The target is an AHH domain-containing protein from Gammaproteobacteria.

Target sequence: MLSANRGPKLSNTCDHHIVPWFDDKSAACSRSRLRLAAWGIDIDHEANGVWLPRFRCHIPHDGIPTKVAHSQTHTMVYYLNVDSLLRDTIAEGLGRTGIIDTLREVGEMLHDGDFPVNRLI

Starting minibinder sequence: SDEAAEEFEKLIEERAEFRKKARAELGDDASIKEVSKLLSKNPEFKKLLKRMIKAAPGLSEKEKIEALLRM

Every structure and every verdict on binding here comes from a computed prediction, not a measurement.

The first trial puts arginine in place of the binder's Leu59, and the predicted change in binding is a large decrease from the starting design. That design remains the template, meaning the best so far and the one each trial edits. Leu59 lies in a loop and rests against the target's Met76, whereas the variant cannot be placed reliably on the target. A charged group is probably a poor partner for methionine's nonpolar side chain.

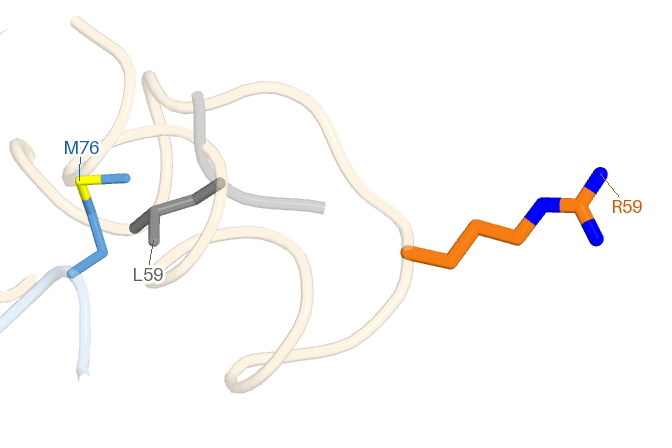
Arginine (orange) in place of Leu59 (gray) beside the target's Met76 (blue), with the variant laid onto the template's pose. In every panel, a dashed line is a polar contact in that particular model; some don't hold up in repeat predictions, and the text doesn't count them.

With glutamate in place of the binder's Ile32, the variant should bind far less tightly than the template. From helix 2, Ile32 nestles against the target's Leu85, Glu105 and Met109, and its backbone hydrogen-bonds to Glu105. Glutamate yields no dependable model of the complex, plausibly because it brings a charge into a largely greasy patch.

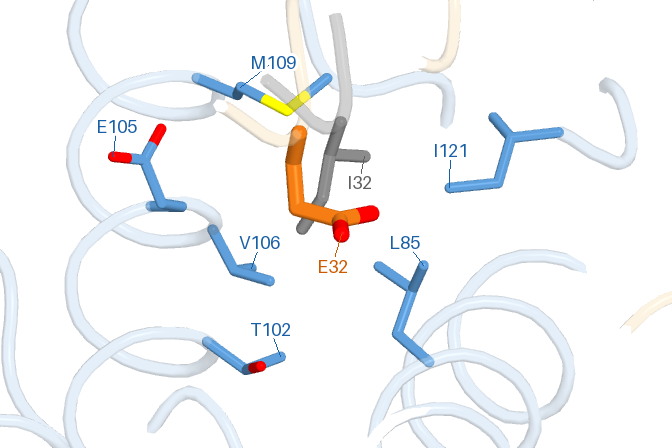
Glutamate in place of Ile32, with the target's Leu85, Glu105 and Met109.

Given arginine in place of Ile32, the variant is expected to fall far short of the template. A positive charge could in principle pair with the target's Glu105, yet no convincing arrangement emerges. The failure of both charges suggests that nonpolar packing is what counts here.

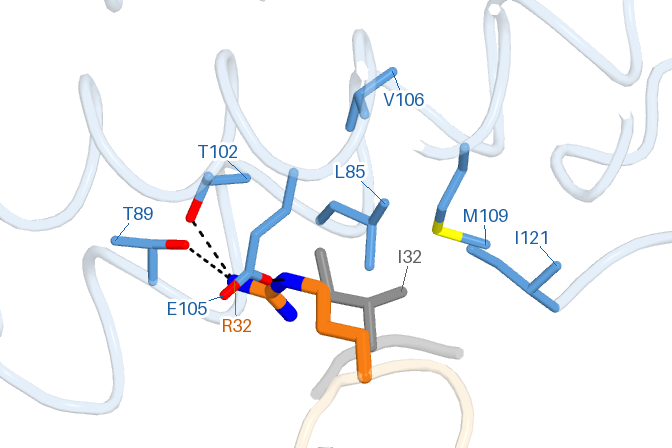
Arginine in place of Ile32, with the target's Leu85, Glu105 and Met109.

Think of glutamate in place of the binder's Leu49 as a large predicted downgrade. Leu49, in helix 3, lies against Leu120 near the end of the target chain. With glutamate the binding mode becomes uncertain, and the likely cost is trading a leucine-to-leucine contact for a carboxylate that prefers water.

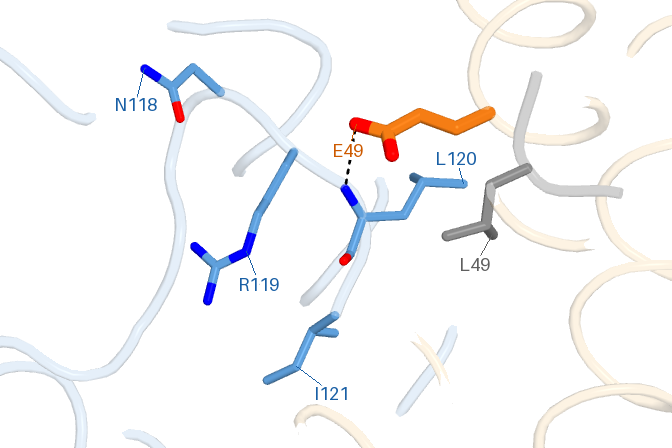
Glutamate in place of Leu49, with target residues Asn118 to Ile121.

Once tyrosine stands in place of Ile32, the modelled interaction is severely undermined, and no trustworthy complex forms. Tyrosine is uncharged, so charge cannot be the whole story at this position. The site beside the target's Leu85 and Met109 appears to select for a compact aliphatic shape as well.

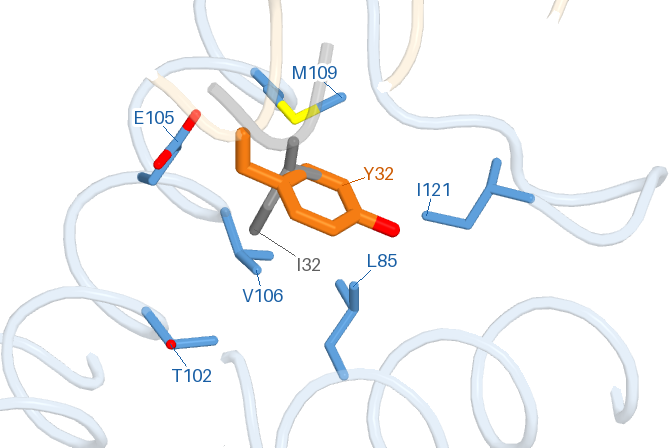
Tyrosine in place of Ile32, with the target's Leu85, Val106 and Met109.

For arginine in place of Ala16 together with lysine in place of Arg19, both in the binder's helix 1, the predicted change is a decrease. Ala16 only grazes the target's Asp88, while Arg16 forms a salt bridge with it and leans on Ala91. Lys19 keeps the existing bridge to Asp88. Elsewhere, the binder's Arg15 and the backbone of its Lys33 gain hydrogen bonds to the target's Ser84 and Glu105, respectively, but Arg15 and Phe45 both lose hold of the target's Ile121. Those losses may outweigh the gains, though neither edit can be singled out.

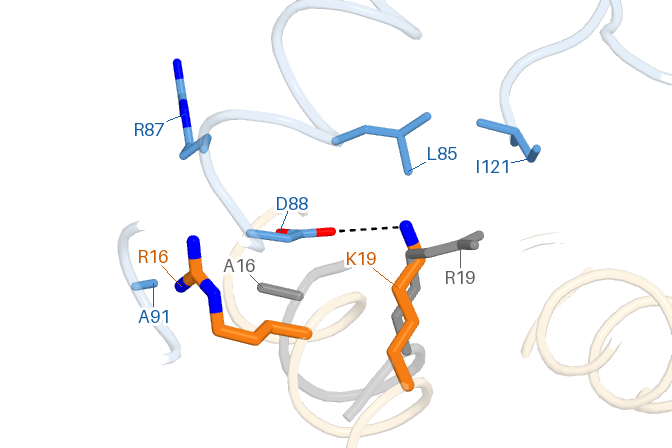
Arginine in place of Ala16 and lysine in place of Arg19, with the target's Asp88, Ala91 and Ile121.

A binder with lysine in place of Ser36 and serine in place of Gly58 should bind much less tightly than the template. Ser36, in helix 2, just brushes the target's Ile121, and the loop residue Gly58 does the same to Met76. The variant has no well-defined placement. Crowding or a strained loop is conceivable, but such faint contacts do not identify the cause.

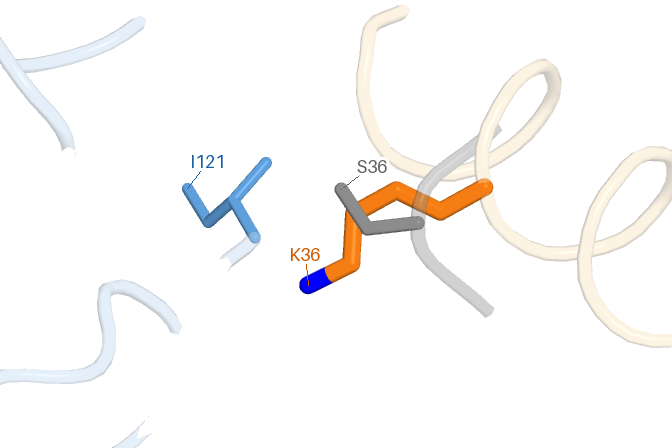
Lysine in place of Ser36, beside the target's Ile121.

Given methionine in place of Phe8, in the binder's helix 1, the variant is expected to fall short of the template. The phenyl ring sits against the target's Leu80, whereas methionine merely skims Arg87. The binder's Glu9 also loses its salt bridge to Arg87, although Arg19 settles against the target's Asp88. A broad, rigid ring seems to cover Leu80 better than a flexible chain does.

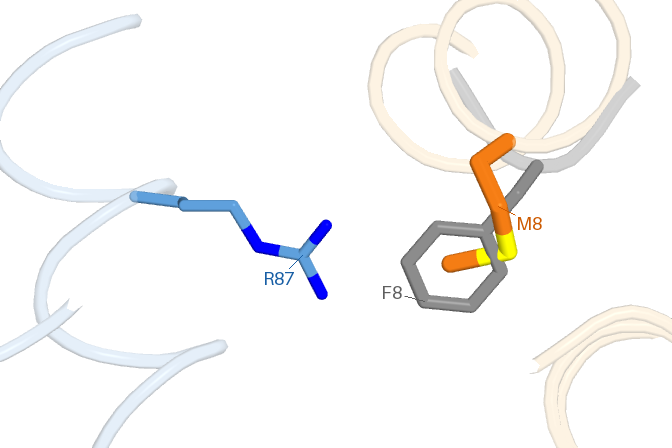
Methionine in place of Phe8 near the target's Arg87, with the template laid onto the new pose.

Think of phenylalanine in place of Leu49 as a predicted downgrade. The ring keeps the contact with the target's Leu120 and reaches Ile121 too, but the binder's Phe45 loses its own contact with Ile121. The larger residue may simply displace a well-placed neighbor.

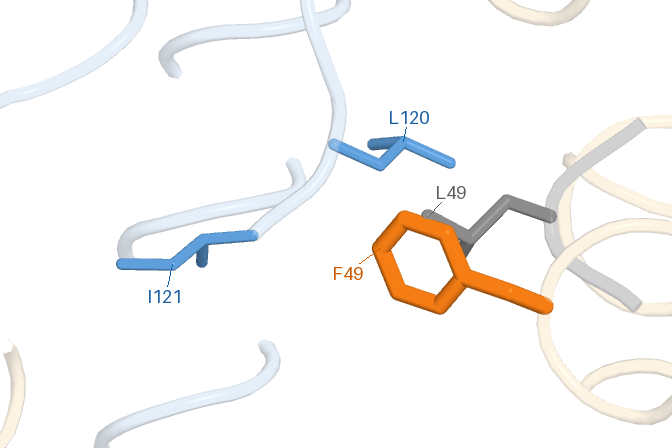
Phenylalanine in place of Leu49, with the target's Leu120 and Ile121.

Once glutamine stands in place of Ala16, the modelled interaction is strengthened, and this variant becomes the template. Where alanine grazes the target's Asp88, glutamine comes lightly against Arg87, Asp88 and Ala91. A neutral polar side chain is reasonable beside these mixed charges, but such light contacts do not fully explain the gain.

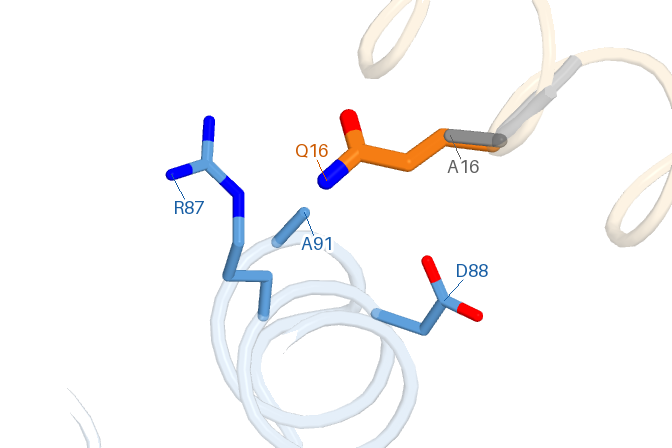
Glutamine in place of Ala16, with the target's Arg87, Asp88 and Ala91.

For lysine in place of Ile12 together with glutamine in place of Arg15, both in the binder's helix 1, the predicted change is an increase, and both edits are carried forward. Lys12 retains isoleucine's packing against the target's Arg87 and adds a salt bridge to Asp83, despite the nearby positive charges of Arg31 and Arg87. Gln15 gives up arginine's packing against Ser84, its bridge to Asp88 and its hydrogen bond to the Ile121 backbone. Meanwhile the binder's Arg19 gains hydrogen bonds to the side chain and backbone of Ser84. The benefit could come from the new bridge, the rearrangement around Arg19, or both.

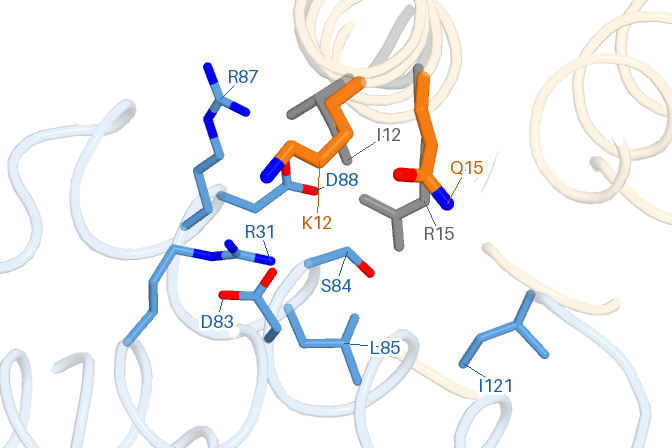
Lysine in place of Ile12 and glutamine in place of Arg15, with the target's Asp83, Ser84, Arg87 and Asp88.

With isoleucine in place of Arg19, the variant should bind far less tightly than the template. Arg19 now bridges to the target's Asp88 and hydrogen-bonds to Ser84 and the backbone of Ile121. Isoleucine can do none of this, which probably explains why the prediction settles on no reliable complex.

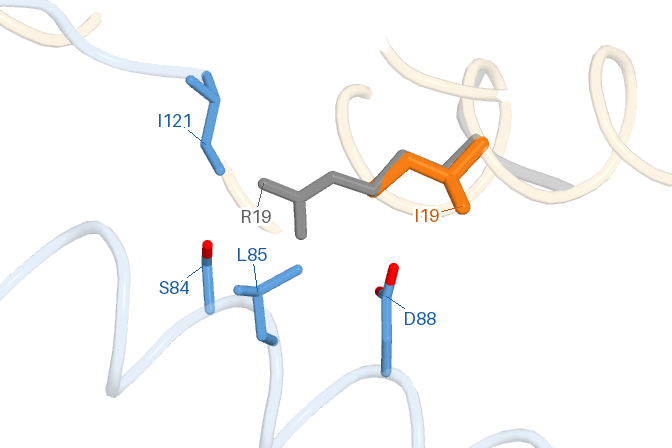
Isoleucine in place of Arg19 near the target's Ser84, Asp88 and Ile121, with the variant laid onto the template's pose.

Given leucine in place of Ala67, in the binder's helix 4, the variant is expected to surpass the template, and it takes over that role. Alanine scarcely reaches the target's Val77 and Asn118, while leucine fits against Val77. The longer side chain likely fills spare room and buries more nonpolar surface.

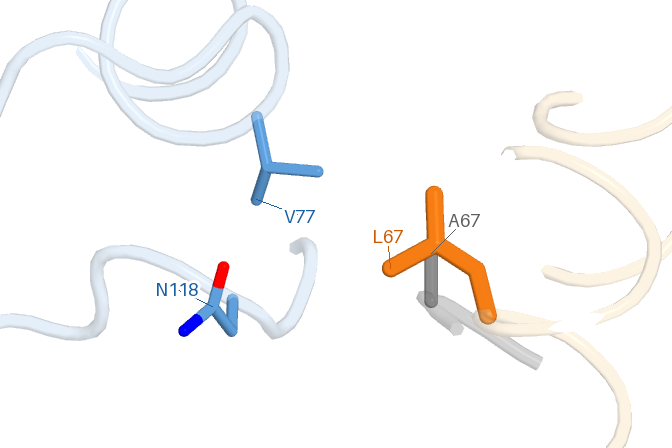
Leucine in place of Ala67, with the target's Val77 and Asn118.

Think of glutamate in place of Arg19, combined with leucine in place of Met52, as a large predicted downgrade. The complex can no longer be modelled with confidence. The binder's Met52 makes only a glancing contact with the target's Leu120, so suspicion falls on reversing the charge that faces Asp88, although this trial does not separate the edits.

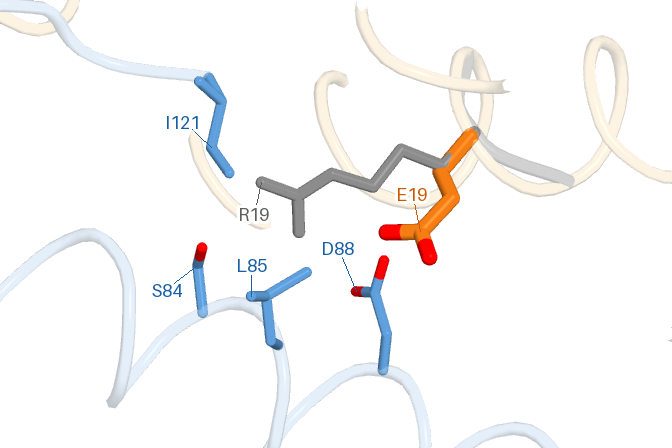
Glutamate in place of Arg19 near the target's Ser84, Asp88 and Ile121, with the variant laid onto the template's pose.

Once glutamine stands in place of Met71, the binder's last residue, the modelled interaction is about as strong as the template's, and the edit is not kept. Methionine has no consistent partner, whereas glutamine meets the target's Arg119 and hydrogen-bonds to the Leu120 backbone. The binder's Leu49 also reaches Ile121, but Lys12 loses its bridge to Asp83. These gains and losses may cancel.

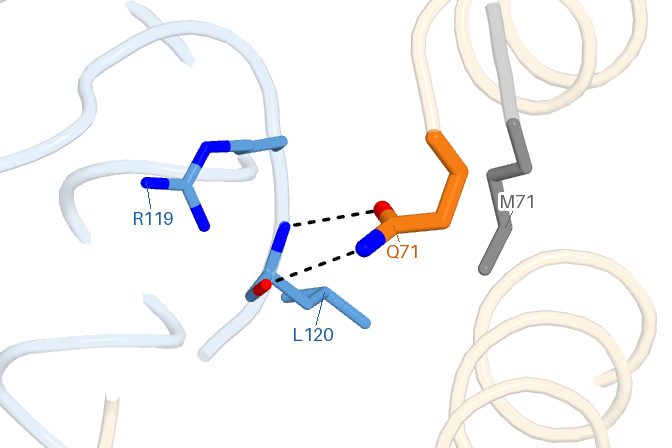
Glutamine in place of Met71, with the target's Arg119 and Leu120.

For aspartate in place of Ile32, the predicted change is a large decrease. The binder adopts a different pose, in which Asp32 lies against the target's Trp21 instead of Leu85, Glu105 and Met109. Together with glutamate, arginine and tyrosine, this suggests that isoleucine's nonpolar fit anchors the original arrangement.

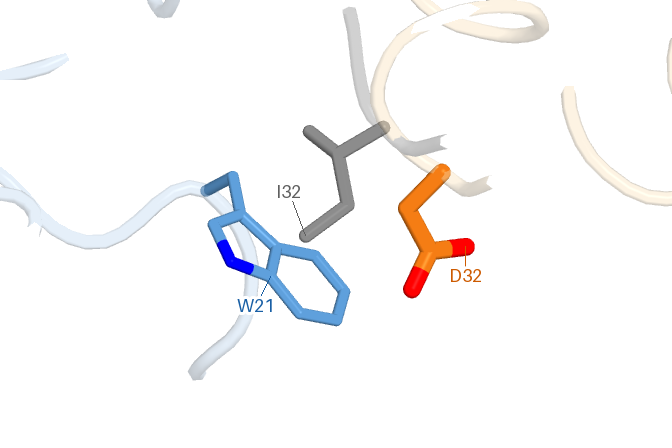
Aspartate in place of Ile32 beside the target's Trp21, with the template laid onto the new pose.

With asparagine in place of Arg19, the variant should bind far less tightly than the template. The binder again shifts, and Asn19 finds no lasting partner. Polarity alone appears insufficient: asparagine lacks both the reach and the charge with which arginine links the target's Ser84, Asp88 and Ile121.

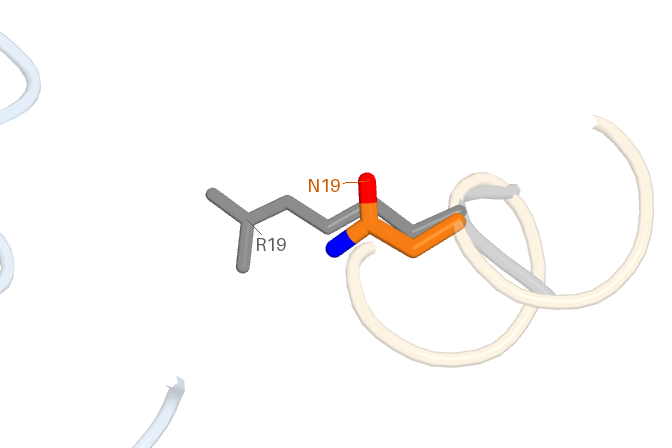
Asparagine in place of Arg19, with the template laid onto the new pose and no target residue close enough to draw.

Given phenylalanine in place of Leu49, now tried with Leu67 present, the variant is expected to fall short of the template. The ring extends from the target's Leu120 to Val77, Asn118 and Arg119, and the binder's Arg19, Ile32 and Ser36 gain contacts too. However, Leu67 loses Val77, and Lys12 loses its bridge to Asp83. As before, the ring seems to win contacts at a neighbor's expense.

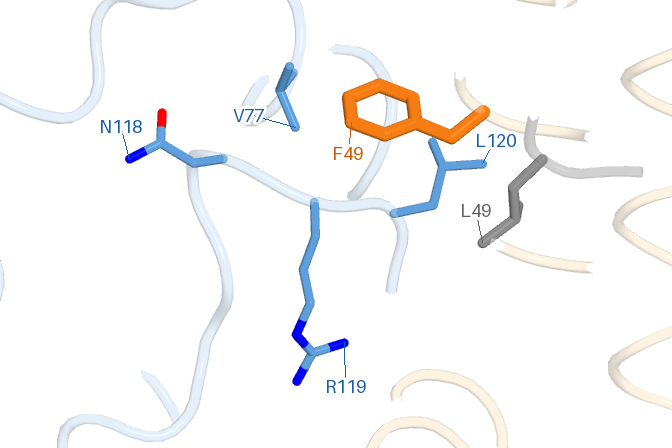
Phenylalanine in place of Leu49, with the target's Val77, Asn118, Arg119 and Leu120.

The best design overall carries lysine in place of Ile12, glutamine in place of both Arg15 and Ala16, and leucine in place of Ala67. It is predicted to bind far better than the starting design, with a confidently modelled interface.

Final sequence: SDEAAEEFEKLKEEQQEFRKKARAELGDDASIKEVSKLLSKNPEFKKLLKRMIKAAPGLSEKEKIELLLRM

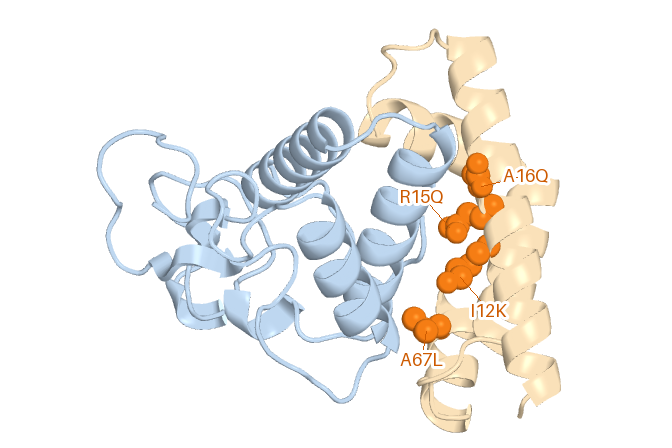
The final complex, with the target pale blue, the binder pale orange and the side chains that differ from the start as orange spheres.

Against this target, the predictions favor a binder with closely fitted nonpolar side chains: Ile32 against the target's Leu85 and Met109, Leu49 against Leu120, Leu59 against Met76, Leu67 against Val77, and the ring of Phe8 against Leu80. The polar side centers on the binder's Arg19, whose long, positive side chain engages Ser84, Asp88 and the Ile121 backbone. Around it, the predictions favor glutamine at binder position 16, and Lys12, facing the target's Asp83, in combination with Gln15. They disfavor charge at binder positions 32, 49 and 59, the aromatic rings tried at 32 and 49, and shorter or acidic replacements for Arg19. Added contacts bring no predicted gain in the trials where established ones are lost elsewhere in exchange, apart from the joint change at 12 and 15, so each new contact is best judged by its effect on the whole interface.